# Nanobody variants against a bacterial sulfotransferase family protein

The target is a sulfotransferase family protein from bacteria.

Target sequence: MRVFVLNTGRCGSVTFANACGELTDFAVGHESRAHLAGDDRLDFPERHIEVDNRLSWFLGELDERYGDEPLYVHLRRDPEQVARSFARRWDSGDPAGVITAFAGALVKRRTPWPQEQRLEVCRYYVRTVTANIETFLADKPRQMTVWLDEADEWFPLFWERLGGKGDFDAALKHFEVRHNAS

Starting nanobody (VHH) sequence: QVQLVETGGGLVQPGGSLRLSCTASGFQFSYFAMNWVRQAPGKGLEWLSGIEGDSGYTSYADSVKGRFTISRDNAKNTLYLQMNSLQPDDTAVYFCARSYVDTPSSELSQLAYWGQGTQVTVSS

Structure prediction before any mutation:
């Protein structure tokens, strides 16, 4: 079984990956192939959990390679909080950031965005990527949509679905610590 | 239970070599990146090197590049650090650490489980 954790970014990817790292019989990647291009970019082994928001840019090829076999997880956080998180990081200096690529290249803007427009651009990014993930998942038989702040409700079901081995309480605790930091 | 046990530390003269070993149990060793970290007397933790689970990608801190070599034997669940050209400021406790994920990280918060450490002392 392969597991692909799809999200917009800023949805708790590190928290999710670290919690999965308490599993003893699954490999876990966090953006583990994000630096690769070509055939290797989506070449994930069996019993692998990949947490990578950039996969939302490769959904067509992901479908061609793996189809219905994987468990797809749509990791969500309040979309306004996500958009504000991207807006705070607009000038982070990361030239490889997804908001940089979206706002400058994909929207094809010829002039810099005025500072007062940045939050709305981030809302548009979140809305667009979310819609693409939802459309991709519409016919997938193996899927879970999960909200970062509701881990007590869904994480036990996720763990059971994997036949999880490891320290479940330690895994769940990753979400409780991070969720409580509102 | 995840356990990591370092061996191979000891006293060595300047310019000498040591090979550290770290034996792992309680998890699928090949699924996780492994790292070496050290703590010199009175200093903080310093990440030294990391290796991916399939022995593909390795990375090194600038302070040990060219002198230290990380490797692993997945059949033996063992991580290694070959240390050459040792100098007195390499004196430290050396820890192996398992990442949460399959890539190594110089960010110490990404290191999930730690061994107890092994002492390396470089002096004449």
């Amino acid at each position: 079984m392969r597991v692909f954790v799809l999200n917009t970014g800023r949805c708790g990817s590190v928290t999710f990956a670290n919690a999965c790292g308490e599993l003893t019989d699954f490999a876990v990647g966090h953006e583990s192939r994000a630096h690769l291009a070509g055939d290797d970019r989506l070449d994930f082994p069996e019993r692998h959990i990949e947490v990578d928001n950039r996969l939302s840019w490769f959904l067509g090829e992901l479908d061609e390679r793996y189809g219905d076999e994987p468990l797809y997880v749509h990791l969500r956080r309040d979309p306004e909080q996500v958009a504000r998180s991207f807006a705070r990081r607009w000038d982070s200096g990361d030239p490889a950031g997804v908001i940089t690529a979206f706002a400058g290249a994909l929207v094809k803007r010829r002039t810099p965005w005025p500072q007062e427009q940045r939050l709305e651009v981030c809302r548009y990014y979140v809305r667009t990527v979310t819609a693409n993930i939802e459309t991709f998942l519409a016919d997938k038989p193996r899927q879970m949509t999960v909200w970062l702040d509701e881990a007590d409700e869904w994480f036990p079901l996720f763990w059971e679905r994997l036949g999880g081995k490891g320290d479940f309480d330690a895994a769940l605790k990753h979400f409780e610590v991070r969720h409580n930091a509102s | 239970q995840v356990q990591l046990v370092e061996t191979g530390g000891g006293l060595v003269q300047p310019g000498g070599s040591l090979r550290l070993s770290c034996t792992a149990s309680g998890f699928q060793f090949s699924y996780f990146a492994m790292n070496w970290v050290r703590q010199a007397p009175g200093k903080g933790l310093e990440w030294l090197s990391g290796i991916e689970g399939d022995s593909g990608y390795t990375s090194y801190a600038d302070s040990v590049k060219g002198r230290f070599t990380i490797s692993r034997d997945n059949a033996k669940n063992t991580l290694y650090l070959q240390m050459n050209s040792l100098q007195p400021d390499d004196t430290a406790v050396y820890f192996c650490a398992r990442s949460y994920v399959d890539t190594p990280s110089s960010e110490l918060s990404q290191l999930a489980y730690w061994g107890q450490g092994t002492q390396v002392t470089v002096s004449s």

All structures here are computer models, and every effect on binding is predicted from them rather than measured.

## Thr103Leu

Thr103Leu, in the nanobody's CDR3 (numbering is sequential along each chain), is predicted to bind far worse than the starting design. Thr103 has no persistent contact with the target, yet the leucine variant cannot be placed reliably against it. The contacts do not explain the loss, although a larger, nonpolar side chain might alter the shape of the loop.

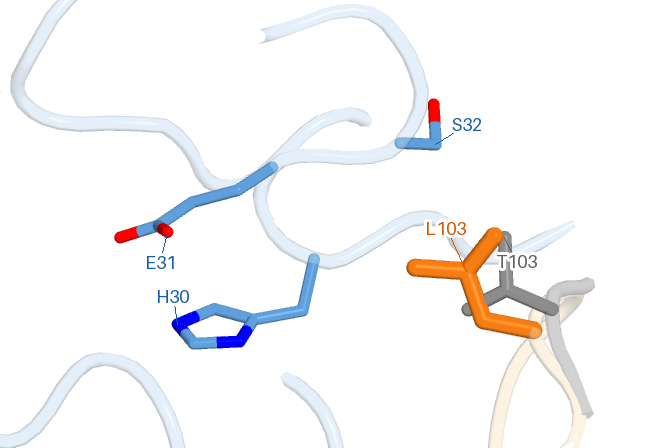
Thr103Leu, with the old side chain in gray, the new one in orange and target residues His30, Glu31 and Ser32 in blue. Here and below, any dashes link polar atoms that lie close in one sampled model; the text follows the consensus of the predictions, so the two can differ.

## Phe32Tyr and Thr103Arg

Combining Phe32Tyr in CDR1 with Thr103Arg gives a much poorer predicted binder than the starting design. Phe32 rests against target Gly21, where the absence of a side chain lets a ring approach the helix closely. The variant has no well-defined binding mode. An added hydroxyl may fit poorly there, but position 103 has already proved sensitive to a larger residue, so either mutation could be responsible.

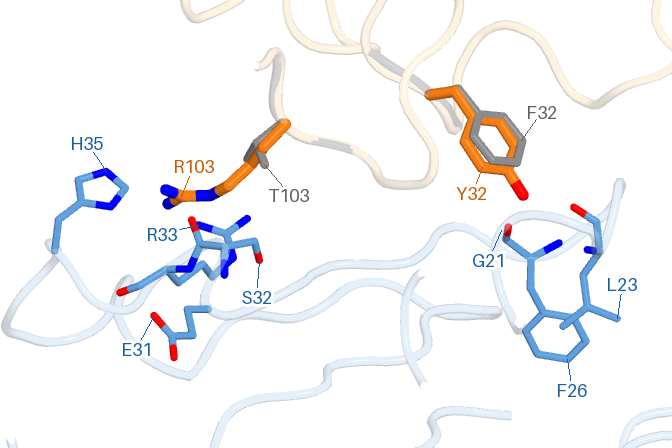
Phe32Tyr and Thr103Arg overlaid on the earlier design's pose, with target residues including Gly21, Leu23, Glu31 and Ser32.

## Tyr31Lys

Tyr31Lys, in CDR1, is expected to hurt binding severely. In the starting design, Tyr31 lies across target Asp25, Phe26 and Ala27, where a loop runs into a strand. With lysine, the nanobody's position becomes uncertain. A flexible, charged chain probably cannot replace the broad face of the ring, even with the acidic Asp25 nearby.

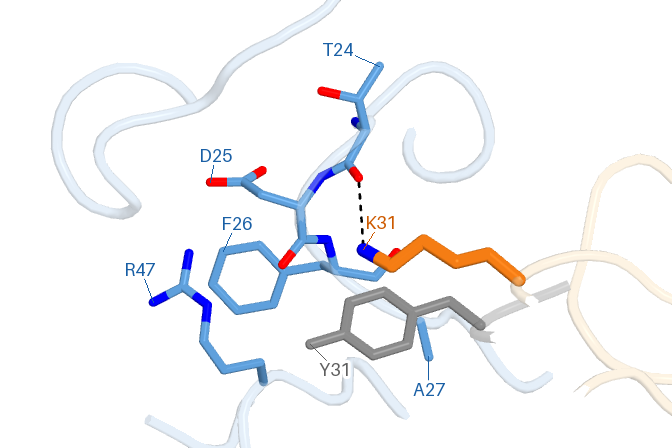
Tyr31Lys beside target Thr24, Asp25, Phe26, Ala27 and Arg47.

## Asp102Leu

The CDR3 variant Asp102Leu is predicted to bind much worse than the starting design. Asp102 touches target Val28 and forms a backbone-to-backbone hydrogen bond with this strand residue, whereas the leucine variant yields no dependable model of the complex. Leucine has the same backbone groups, which suggests that its branched, nonpolar side chain is the difficulty.

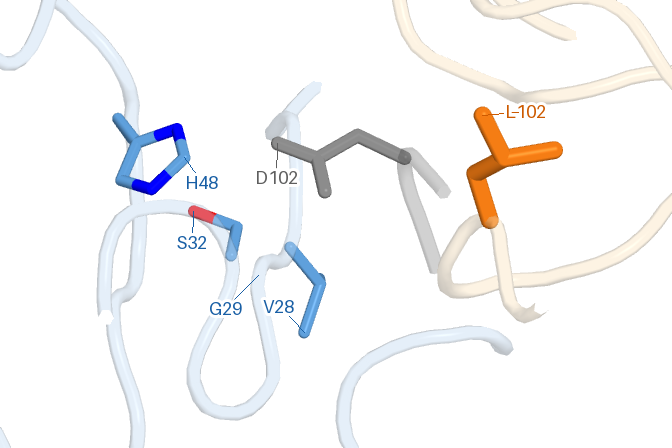
Asp102Leu superimposed on the earlier design's pose, with target Val28, Gly29, Ser32 and His48.

## Glu52Asn and Tyr100Leu

Together, Glu52Asn in CDR2 and Tyr100Leu in CDR3 are expected to hurt binding greatly. In the starting design, Glu52 has no consistent partner on the target, while Tyr100 sits against the target's helical residues Asn18 and His174. The variant adopts no clear orientation. Loss of the aromatic ring is a plausible cause, but its effect cannot be separated from that of Glu52Asn.

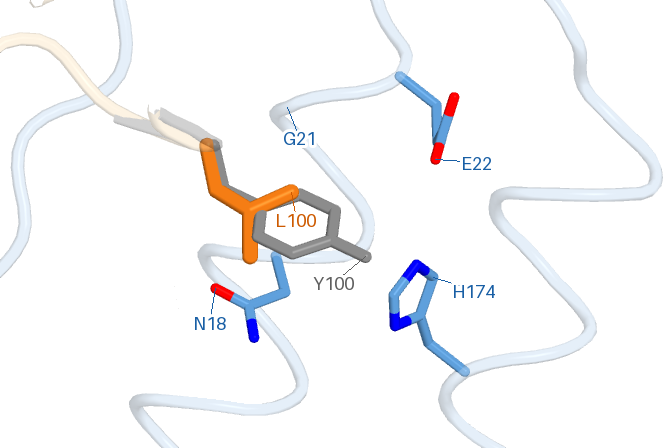
Tyr100Leu overlaid on the earlier design's pose, with target Asn18, Gly21, Glu22 and His174.

## Tyr100His

Tyr100His alone makes a far poorer predicted binder than the starting design. The packing of Tyr100 against target Asn18 and His174 gives way to a complex too uncertain to interpret. Histidine is also aromatic, but smaller and more polar, so this site appears to depend on the size or chemistry of tyrosine's ring.

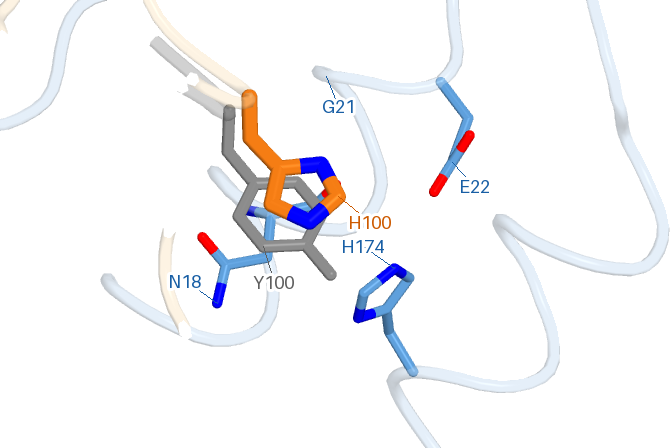
Tyr100His beside target Asn18, Gly21, Glu22 and His174.

## Tyr31Leu and Gln110Arg

With Tyr31Leu in CDR1 and Gln110Arg in CDR3, the nanobody is predicted to bind far worse than the starting design. The mutations remove the ring covering target Asp25 to Ala27 and the glutamine that hydrogen-bonds to target Asn18, and no reliable arrangement emerges. Leucine offers less flat surface, and arginine is longer than glutamine and charged; either or both may matter.

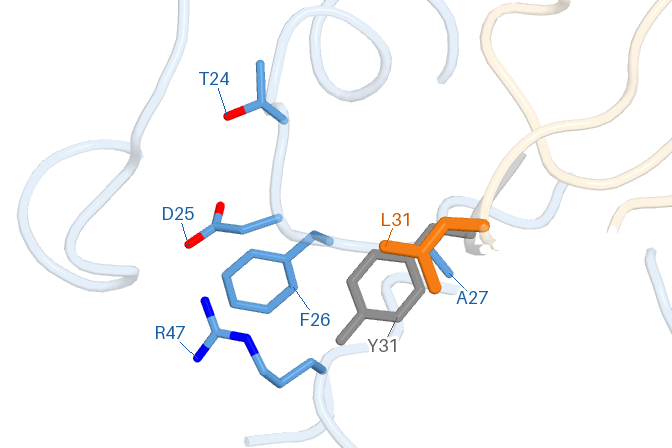
Tyr31Leu with target Thr24, Asp25, Phe26, Ala27 and Arg47.

## Tyr31Lys and Phe32Met

Pairing Tyr31Lys with Phe32Met gives a poorer predicted binder than the starting design. CDR1 loses the adjacent rings that meet target Gly21 and Asp25 to Ala27, and its placement is unresolved. The setback is smaller than with Tyr31Lys alone, but the contacts cannot say why, or whether methionine would be tolerated by itself.

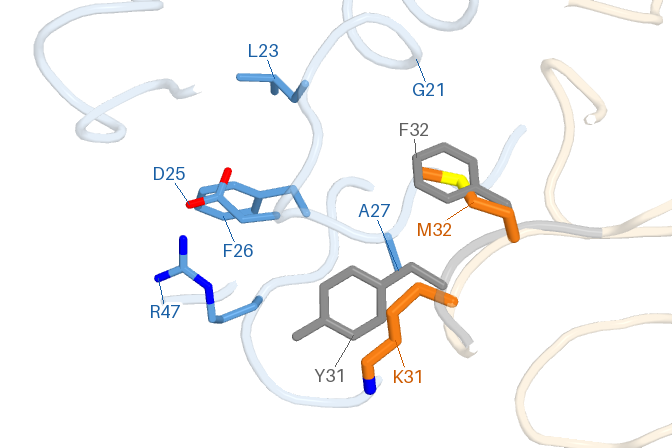
Tyr31Lys and Phe32Met superimposed on the earlier design's pose, with target residues including Gly21, Asp25, Phe26 and Ala27.

## Phe27Asn

Phe27Asn, in CDR1, is expected to hurt binding substantially. The nanobody's Phe27 leans on Thr24 in the target loop, while the asparagine variant finds no convincing position. A small amide probably cannot reproduce this packing, and the ring may also support the shape of CDR1. The starting design remains the best design so far.

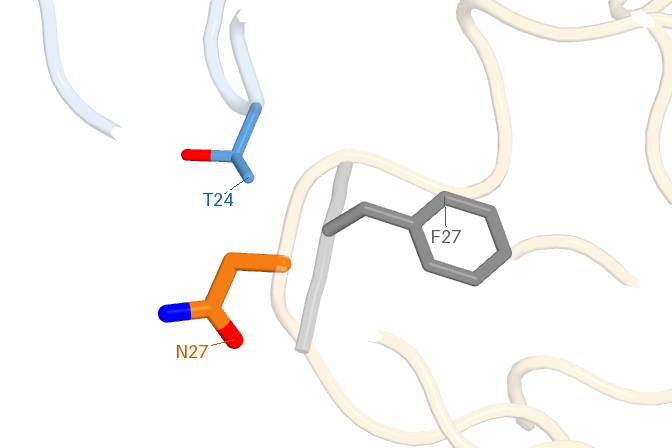
Phe27Asn overlaid on the earlier design's pose, next to target Thr24.

## Tyr57Thr

Tyr57Thr, in CDR2, is predicted to bind far better than the starting design. Neither tyrosine nor threonine makes lasting contact with the target here, so the contacts do not account for the gain. An indirect effect of the smaller side chain on neighboring loops is possible. The mutation is carried forward, and this variant becomes the best design so far.

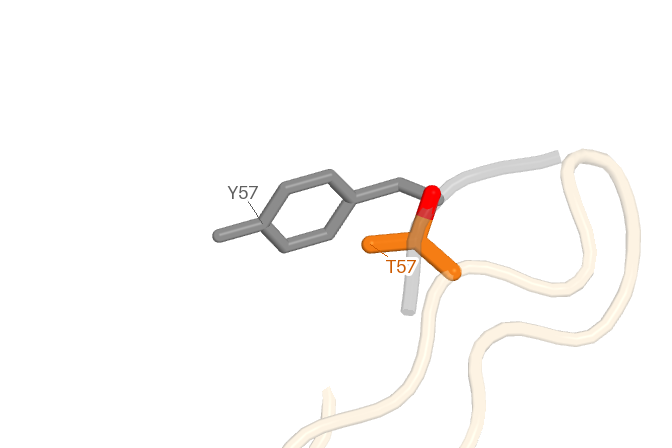
Tyr57Thr, with no target residue near enough to be drawn.

## Asp102Arg and Tyr113Asn

Adding the CDR3 mutations Asp102Arg and Tyr113Asn to the Tyr57Thr design gives a better predicted binder. Arg102 keeps the backbone hydrogen bond and packing with target Val28. Its longer side chain also reaches the target's strand residues Gly29 and His48, forming a hydrogen bond with the histidine. Tyr113 had touched and hydrogen-bonded to target Glu22, whereas the shorter Asn113 makes no regular contact.

Elsewhere, the nanobody's Phe32 gains contact with target Thr24, and its Val101 loses contact with target Ala17. The new interactions may outweigh those lost, but neither mutation can be credited alone. Both are carried forward.

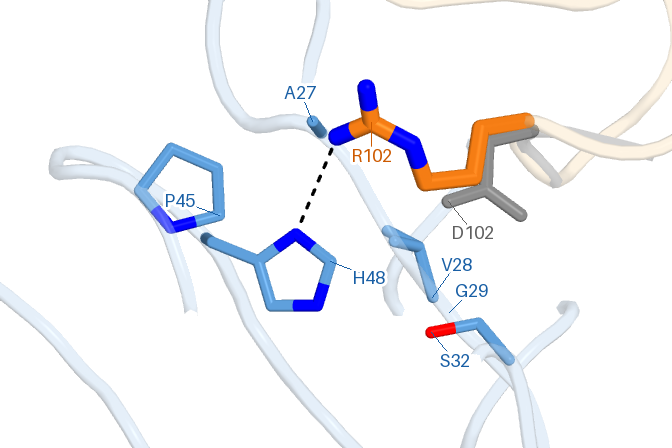
Asp102Arg with target residues including Val28, Gly29 and His48.

## Phe32Ser and Tyr100Ser

The variant with Phe32Ser and Tyr100Ser is predicted to bind much worse than the best design so far. In that design, Phe32 meets target Gly21 and Thr24, while Tyr100 lies against target Asn18, Gly21, Glu22 and His174 and hydrogen-bonds to the histidine. With both serines, the complex is poorly defined. Serine is probably too short to cover this largely helical surface, though each mutation's share of the loss is unknown.

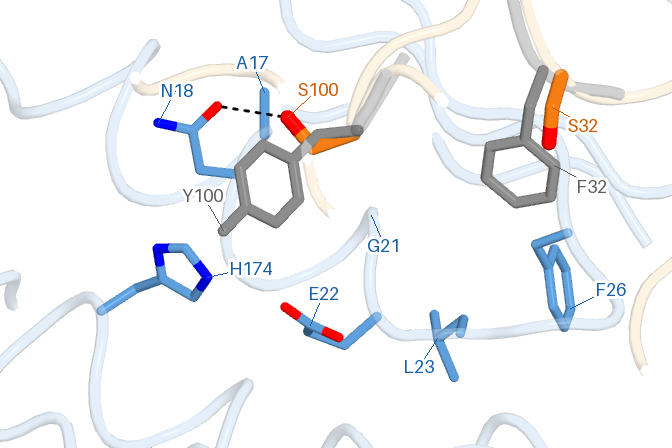
Phe32Ser and Tyr100Ser with target residues including Asn18, Gly21, Glu22 and His174.

## Gln28Arg

Gln28Arg, in CDR1, is expected to hurt binding relative to the best design so far. Like glutamine, arginine pairs its backbone with that of target Thr24 and rests against target Asp25. However, it also brings a positive charge close to target Arg47. Since the existing contacts survive, repulsion is the likely explanation, and Gln28 is retained.

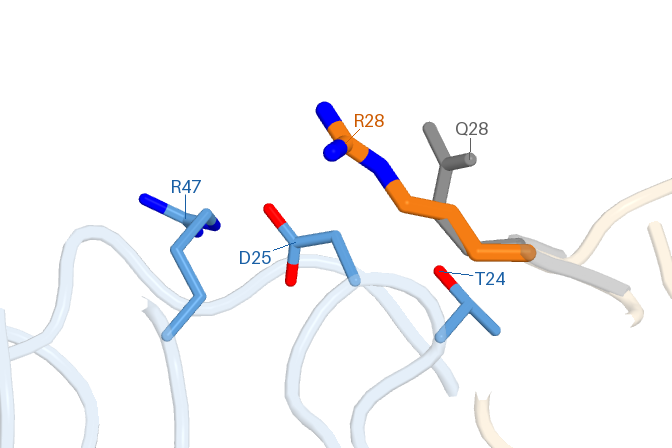
Gln28Arg beside target Thr24, Asp25 and Arg47.

## Tyr31Leu and Arg102Asp

Tyr31Leu combined with the reversion Arg102Asp is a far poorer predicted binder than the best design so far. Leu31 still touches target Asp25, Phe26 and Ala27, although it may cover them less well than a ring. Asp102 preserves the backbone bond and packing with target Val28 but gives up arginine's contacts with Gly29 and His48. Either change could contribute, and neither is kept.

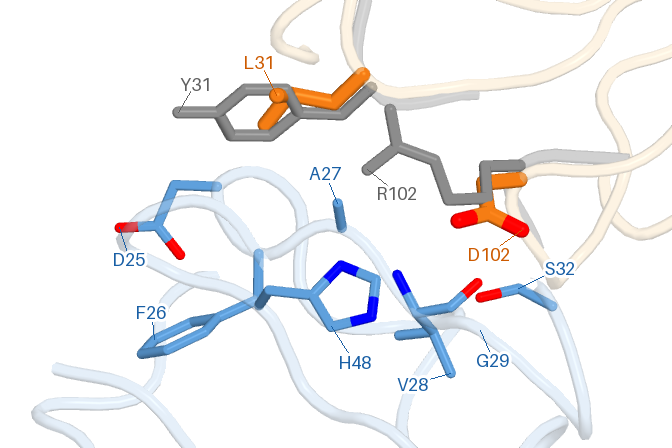
Tyr31Leu and Arg102Asp with target residues including Asp25, Phe26, Ala27, Val28 and His48.

## Arg102Asn

Arg102Asn is predicted to bind better than the best design so far, and it is kept. Asn102 holds the backbone hydrogen bond and packing with target Val28, while the contacts with target Gly29 and His48 disappear. Arginine's extra reach is therefore apparently dispensable.

Across the resulting interface, Val101 again touches target Ala17, and Tyr100 no longer contacts target Glu22 or hydrogen-bonds to His174. These shifts do not clearly explain the gain. One reading, consistent with the leucine, aspartate and arginine variants, is that a compact, neutral, polar side chain best suits the pairing with the target strand.

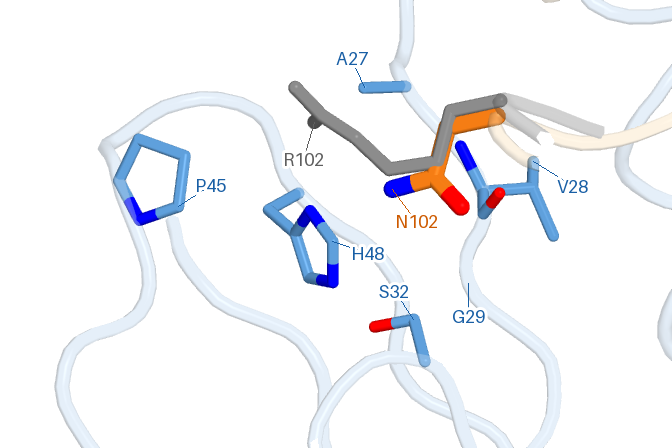
Arg102Asn with target Ala27, Val28, Gly29, Ser32, Pro45 and His48.

## Tyr57Thr, Asp102Asn and Tyr113Asn

The best design overall carries Tyr57Thr, Asp102Asn and Tyr113Asn. It is predicted to bind far better than the starting design, and its interface is modelled with confidence.

Final nanobody sequence: QVQLVETGGGLVQPGGSLRLSCTASGFQFSYFAMNWVRQAPGKGLEWLSGIEGDSGTTSYADSVKGRFTISRDNAKNTLYLQMNSLQPDDTAVYFCARSYVNTPSSELSQLANWGQGTQVTVSS

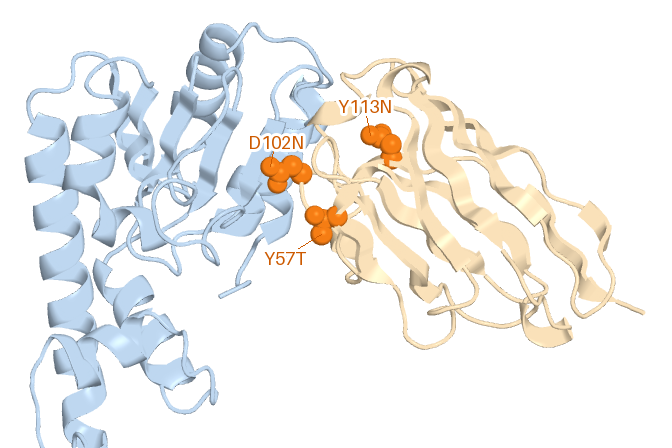
The whole final complex, with the target in pale blue, the nanobody in pale orange and side chains that differ from the start as orange spheres.

The predictions favor a binder that covers the target's helix, loop and strand from Ala17 to Val28 with aromatic rings and backbone hydrogen bonds. In CDR1, this means Phe27 on target Thr24, Tyr31 across target Asp25 to Ala27, and Phe32 on target Gly21 and Thr24, with an uncharged Gln28 pairing with the Thr24 backbone. In CDR3, it means Tyr100 against target Asn18, Gly21 and His174, and a small neutral amide at position 102, whose backbone pairs with target Val28.

The nanobody's Arg98 and Gln110 add hydrogen bonds to the target's Gly21 backbone and Asn18, respectively, and Val101 supplies nonpolar packing against target Ala17 and Val28. These positions, like Phe32, are not varied alone, so their requirements are less certain. Outside the final contacts, threonine is strongly favored over tyrosine at binder position 57, and the bond from Tyr113 to target Glu22 appears expendable.

The predictions argue against smaller or nonaromatic replacements for the rings at binder positions 27, 31 and 100, against leucine at 102 or 103, and against a positive charge at position 28, close to target Arg47.